Side-chain replacements in an antibody Fv designed against a GntR-family regulator

The target is a GntR-family regulatory protein from Micromonospora.

Target sequence: MPRVSDRQRIAQDIRDKISSGEYAPGDKLPSLREMIAQYGVSAEPVRSALLILQAEGLIEGHQGKGTYVTPRPEHR

Starting Fv, with heavy (H:) and light (L:) chains each numbered sequentially: VH: QVQLVQSGAEVKKPGASVKVSCKASGYTFTESIINWVRQATGQGLEWMGWMLPVIGYSGYAQKFQGRVTMTRNTSISTAYMELSSLRSEDTAVYYCARRSLYWSPDYNNGMDVWGQGTTVTVSS VL: QSVLTQPPSVSAAPGQKVTISCSGSSSNIGSRYVYWYQQLPGTAPKLLIYSNNKRPSGIPDRFSGSKSGTSATLGITGLQTGDEADYYCGTFADDPSYLRVFGGGTKLTVL

All structures and effects described here come from computational prediction, and none has been confirmed by experiment.

Design 1 makes two replacements in the starting Fv, which serves as the first reference: L to W at position H:52 and S to Y at position L:31. H:L52 rests on the target's helical residues L51, I52 and A55, and L:S31 lies against target R72 and P73. The design is predicted to bind far worse and is dropped. No reliable pose emerges. Tryptophan may be too bulky to sit against the helix, although the tyrosine could also be responsible.

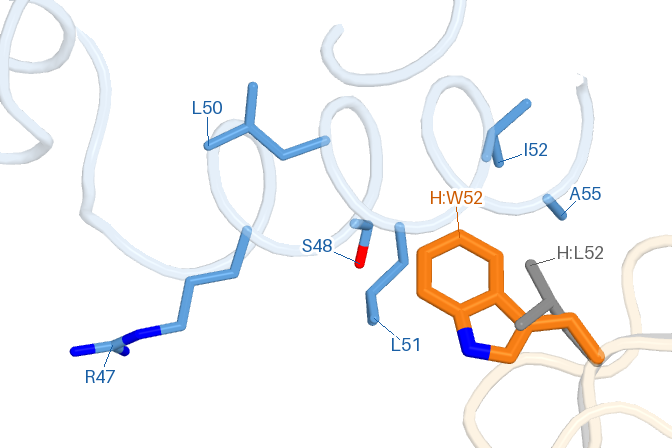
L to W at H:52, overlaid on the reference pose, with the old side chain gray, the new one orange and target residues, including L51, I52 and A55, blue. In every panel, a dashed line is a polar contact in that particular model; a bond that most other predictions lack is treated as absent in the text.

Design 2 changes L to I at position H:101, where the leucine contacts target L51. Predicted binding is worse. The isoleucine still meets L51, and its backbone hydrogen-bonds to target Q54, so the contacts do not explain the loss.

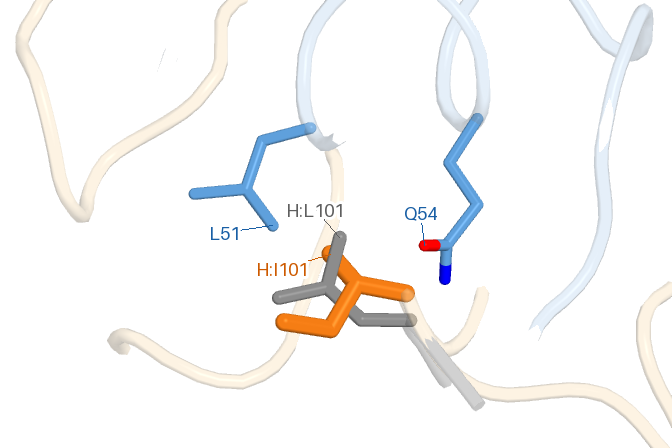
L to I at H:101, beside target L51 and Q54.

Design 3 combines Y to I at position H:102 with R to L at position L:32. H:Y102 grazes target Q54 and G61, while L:R32 lies on target T70, near the like charge of R72. This pair is predicted to bind worse. The pose shifts, H:I102 only brushes G61, and L:L32 finds no stable contact. Losing the arginine's reach may outweigh any relief of repulsion, but the two replacements are not separated.

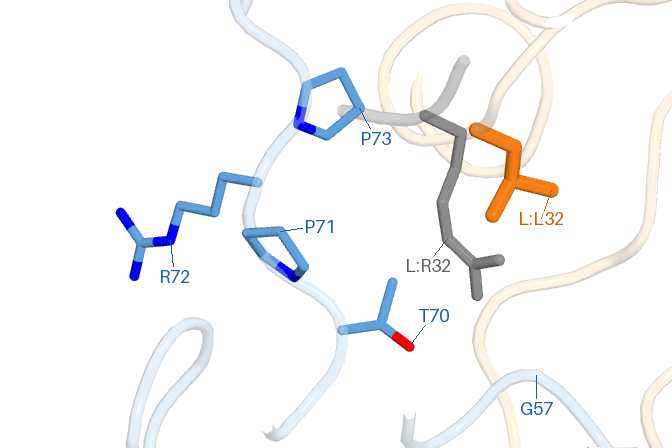
R to L at L:32, with target G57, T70 and R72.

Design 4 changes D to N at position L:94, whose aspartate forms a salt bridge with target R72. It is predicted to bind better and becomes the reference. The asparagine makes no lasting target contact, so the gain has no direct explanation. One possibility is that the salt bridge does not repay the cost of partly desolvating its charges.

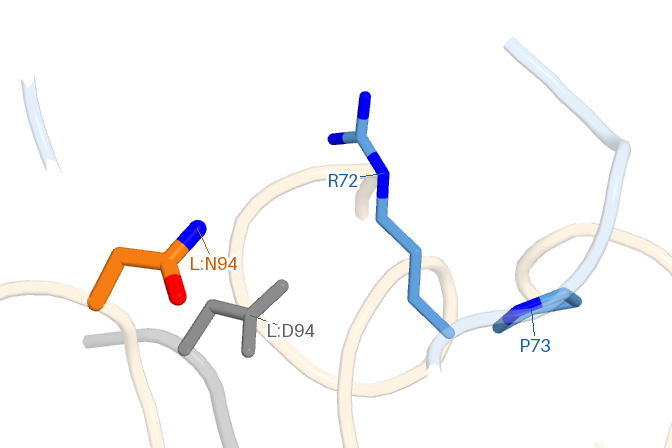
D to N at L:94, near target R72 and P73.

In design 5 the replacement is Y to H at position H:107, a CDR-H3 site with no persistent target contact. Predicted binding is essentially unchanged, and the reference stays. The histidine is equally uninvolved, which probably accounts for the indifference.

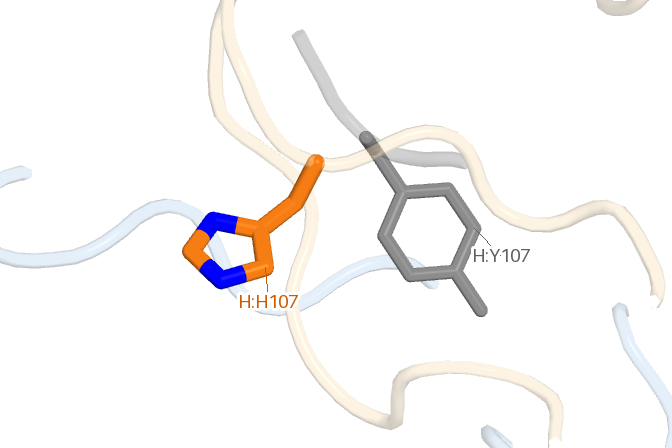
Y to H at H:107, with the reference overlaid on the new pose and no target residue close enough to draw.

Design 6 pairs Y to E at position H:57 with F to H at position L:92. H:Y57 leans on target R7 and I52, and L:F92 covers target E56 and G57 at the end of the helix. The result is predicted to bind worse. H:E57 keeps the I52 contact and forms a salt bridge with R7, but L:H92 only skims target A55, E56 and G57. Nearby, L:Y98 settles on target R15, E56 and L58 as L:L99 leaves E56. The new charge pair apparently cannot make up for the packing of the two original rings.

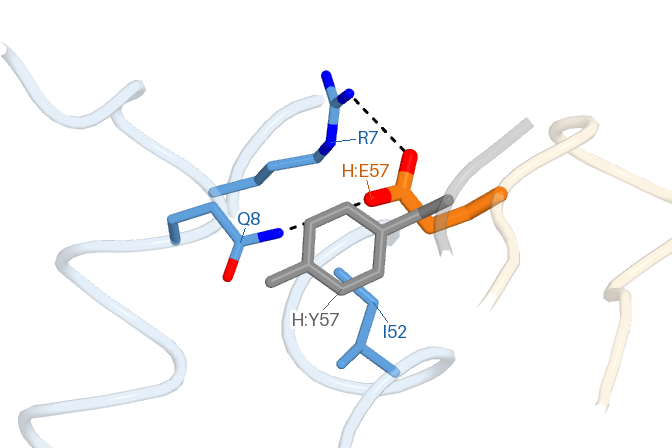
Y to E at H:57, with target R7, Q8 and I52.

Design 7 introduces I to Y at position H:55 and L to H at position L:99, sites that touch target S48 and E56, respectively. It is predicted to bind far worse. The Fv cannot be placed with confidence, so new contacts are unknown. Crowding of the helix by tyrosine and disturbance of CDR-L3 by histidine are both plausible.

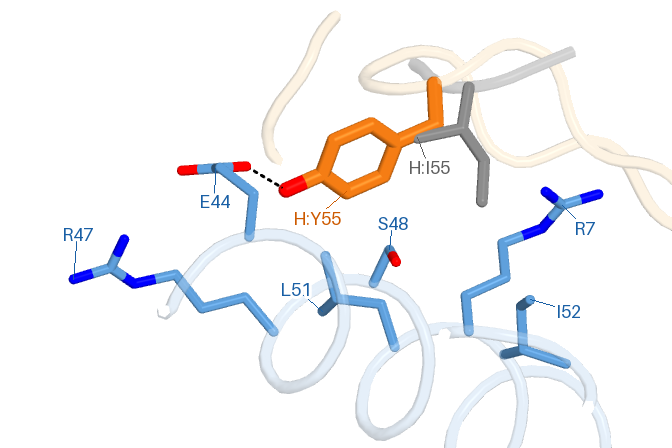
I to Y at H:55, with target S48, L51 and I52.

Design 8 carries L to G at position H:52 and Y to R at position L:33. The leucine sits on target L51, I52 and A55, and the tyrosine on target T70 and P71. Binding is predicted to be much worse, again without a dependable pose. Glycine removes a hydrophobic side chain from the helix face, and arginine brings positive charge toward the loop bearing target R72. Either could be the cause.

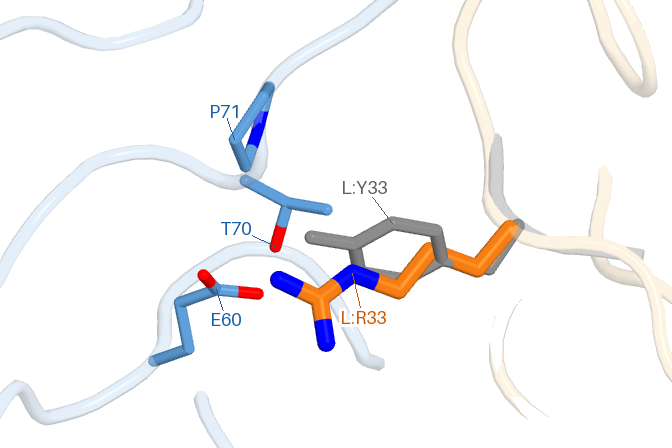
Y to R at L:33, overlaid on the reference pose, with target E60, T70 and P71.

Design 9 changes I to L at position H:55, where the isoleucine contacts target S48. The leucine version is predicted to bind worse. It reaches target S48, L51 and I52, but H:L52 loses its hold on target I52 and A55, and the backbone hydrogen bond from H:L101 to target Q54 disappears. The leucine seems to gain its contacts at its neighbours' expense.

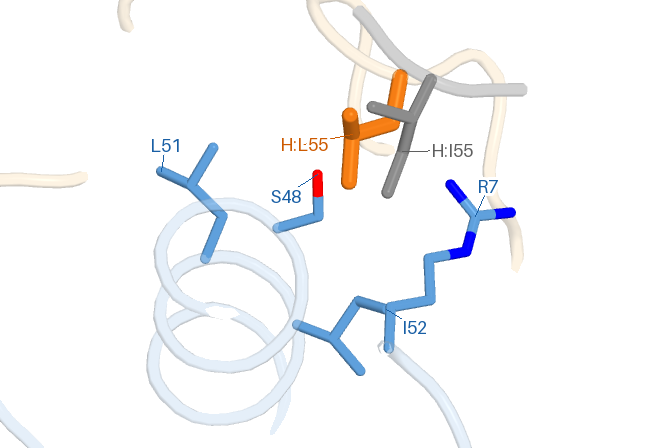
I to L at H:55, among target R7, S48, L51 and I52.

Design 10 makes the replacements R to K at position L:32 and F to M at position L:92. In the current reference, L:R32 hydrogen-bonds to the backbone of target E56 and G57, and L:F92 lies against the same residues. Predicted binding worsens. The lysine only grazes target G57 and P73, and the methionine only G57. H:I55 gains target I52, while H:R99 loses its bond to the target Q54 backbone. The end of the helix probably suits the flat guanidinium group and the rigid ring better than these flexible substitutes.

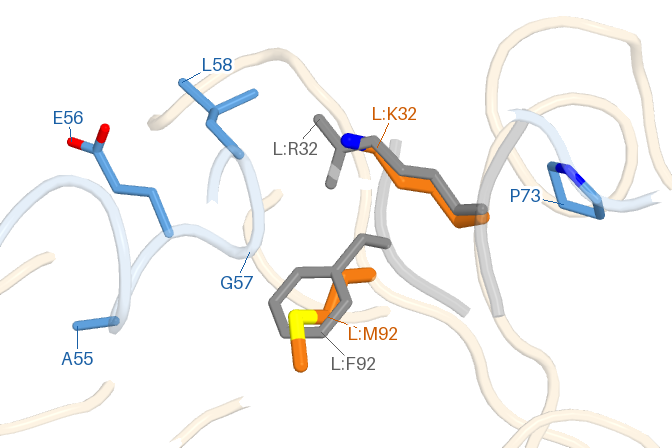
R to K at L:32 and F to M at L:92, around target E56, G57 and P73.

Design 11 joins S to D at position L:31 with P to W at position L:96. The serine lightly touches target P71, R72 and P73, and the proline brushes target E56. The combination is predicted to bind worse. L:D31 forms no salt bridge and merely skims R72, whereas L:W96 lies on target R15 and L58. H:I55 picks up target I52, but H:L101 loses its bond to target Q54, suggesting that the added bulk may alter how the heavy chain sits.

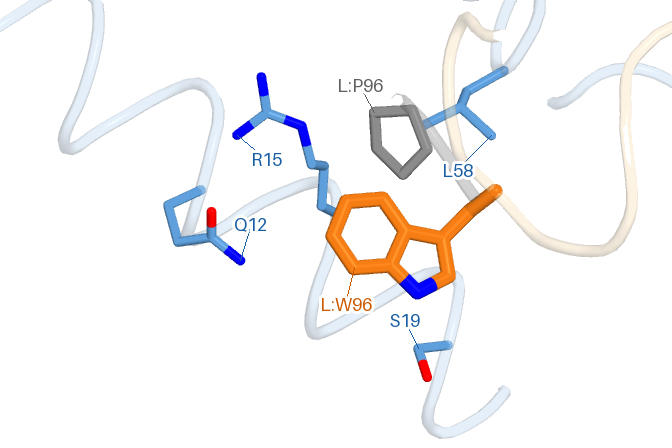
P to W at L:96, with the reference overlaid on the new pose, near target R15 and L58.

Design 12 introduces L to I at position H:52 and W to I at position H:103. H:L52 contacts target L51, I52 and A55, while H:W103 makes only glancing contact with the target strand at E60 and G61. This design is predicted to bind better, and both replacements enter the reference. H:I52 keeps the same helix contacts. H:I103 rests on E60 and forms a main-chain hydrogen bond with G61, and L:Y33 now touches and hydrogen-bonds to E60. The H:L101 bond to target Q54 and the L:L99 contact with target E56 are lost. A β-branched residue favors extended backbone and may help CDR-H3 pair with the strand, though neither replacement is tested alone.

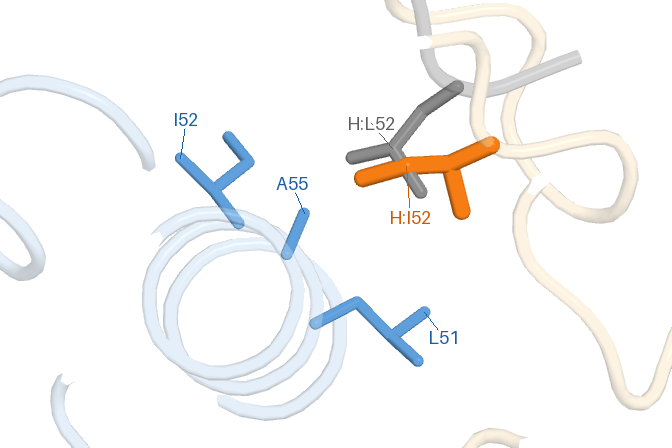
L to I at H:52, against target L51, I52 and A55.

Design 13 changes R to K at position H:99 and R to Y at position L:100. H:R99 donates a hydrogen bond to the backbone of target Q54, and L:R100 has no consistent target contact. Predicted binding improves, making this the new reference. The lysine preserves the bond, and the tyrosine stays off the target. Elsewhere, H:W50 bonds to the target A55 backbone, H:L101 regains its bond to Q54, and H:I103 reaches target H62. The benefit may be indirect, with one or both replacements letting the loops settle more closely.

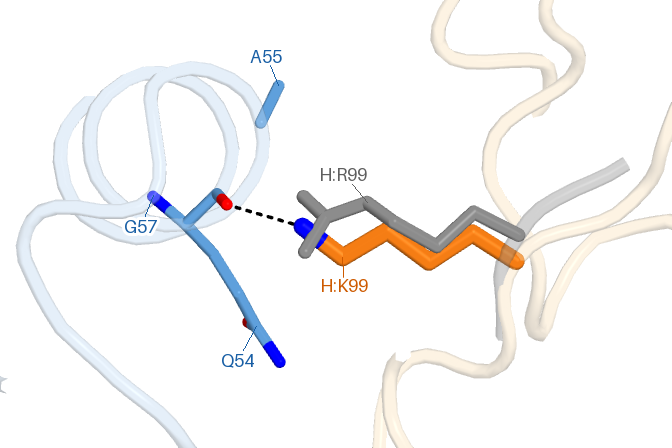
R to K at H:99, with target Q54, A55 and G57.

Design 14 combines V to L at position H:54 with R to D at position L:32. The valine touches target L51, and the arginine now bonds to the target E56 backbone and lies along L58. The pair is predicted to bind worse. H:L54 retains L51, but L:D32 scarcely reaches target G57 and T70. Hydrogen bonds from L:Y33 to the target R72 backbone and from L:N53 to target E74 vanish, and H:I55 moves from target L51 to I52. Aspartate is short and cannot donate the arginine's hydrogen bond, which is a likely contributor.

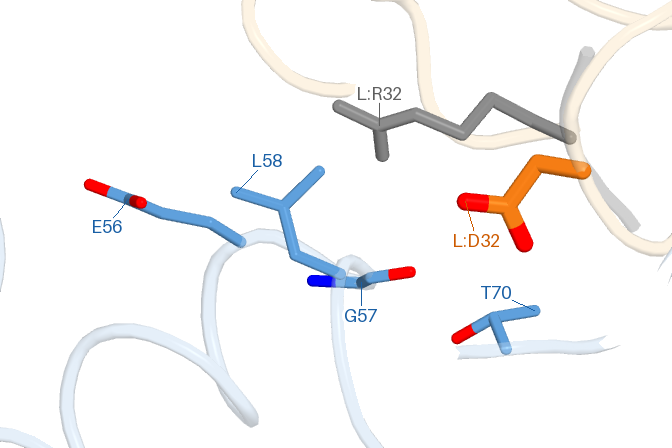
R to D at L:32, with target E56, G57, L58 and T70.

Design 15 carries I to Q at position H:33 and Y to L at position H:57. H:I33 contacts target A55, and H:Y57 contacts target R7 and I52. It is predicted to bind about as well as the reference and is not carried forward. The glutamine keeps A55, and the leucine keeps only I52. L:R32 gains a bond to the target G57 backbone, and L:Y98 meets target R15 and E56. These gains may offset the loss of hydrogen bonds from H:W50 and H:K99 and of the H:V54 contact with target L51.

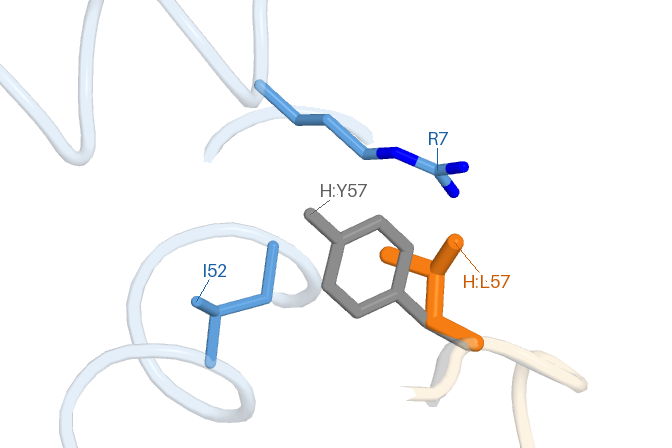
Y to L at H:57, beside target R7 and I52.

Design 16 changes F to H at position L:92 alone, where the phenyl ring covers target E56 and G57. Binding is predicted to be worse. The histidine keeps both contacts and adds a hydrogen bond to the E56 backbone, while L:Y33 loses its bond to the target R72 backbone. Burying a more polar ring may cost more than the new bond returns, which could also contribute to the result of design 6.

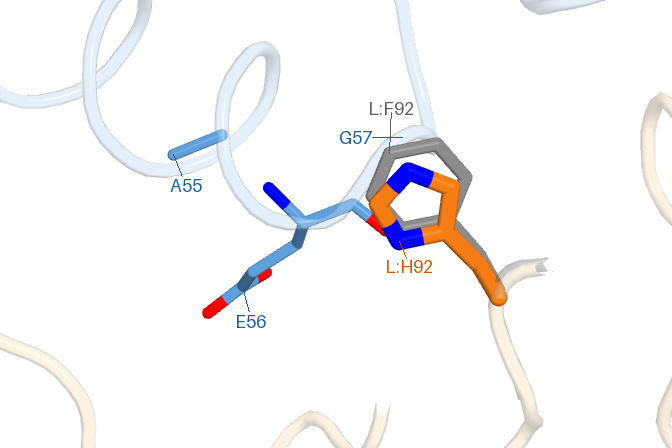
F to H at L:92, with target A55, E56 and G57.

The best design overall is design 13, which is predicted to bind far better than the starting Fv and has a confidently modelled interface. It carries the new residues H:I52, H:K99, H:I103, L:N94 and L:Y100.

Final sequence: VH: QVQLVQSGAEVKKPGASVKVSCKASGYTFTESIINWVRQATGQGLEWMGWMIPVIGYSGYAQKFQGRVTMTRNTSISTAYMELSSLRSEDTAVYYCARKSLYISPDYNNGMDVWGQGTTVTVSS VL: QSVLTQPPSVSAAPGQKVTISCSGSSSNIGSRYVYWYQQLPGTAPKLLIYSNNKRPSGIPDRFSGSKSGTSATLGITGLQTGDEADYYCGTFANDPSYLYVFGGGTKLTVL

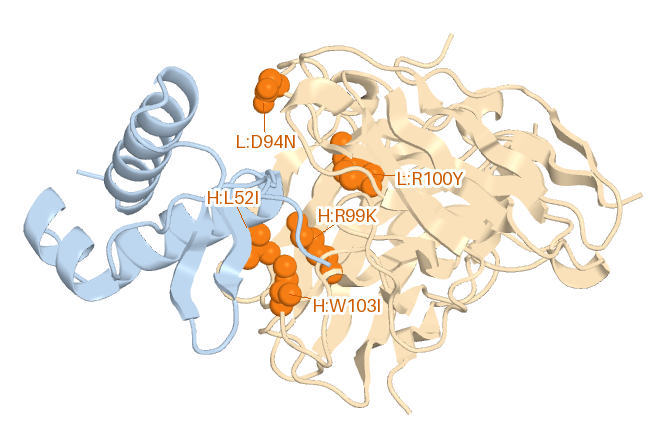
The final complex, with the target pale blue, the Fv pale orange and side chains that differ from the start as orange spheres.

The predictions favor a binder that covers the target helix at L51, I52 and A55 with medium-sized aliphatic side chains, namely H:I52, H:I55 and H:L101, supported by hydrogen bonds from H:W50 and H:K99 to the helix backbone. Shape matters, since even exchanging leucine and isoleucine at H:55 or H:101 is unfavorable. At target E56 and G57, they favor phenylalanine at L:92 and probably arginine at L:32, although the latter is only ever replaced alongside another residue. Along the target strand from E60 to H62, the favored arrangement has H:I103 pairing through its backbone and L:Y33 bonding to E60. Neutral asparagine is preferred to aspartate at L:94, while H:33, H:57 and H:107 tolerate some change. The predictions argue against large changes of size at H:52 and H:55, with the caveat that these come from paired replacements, and against adding a salt bridge or hydrogen bond at the expense of existing contacts.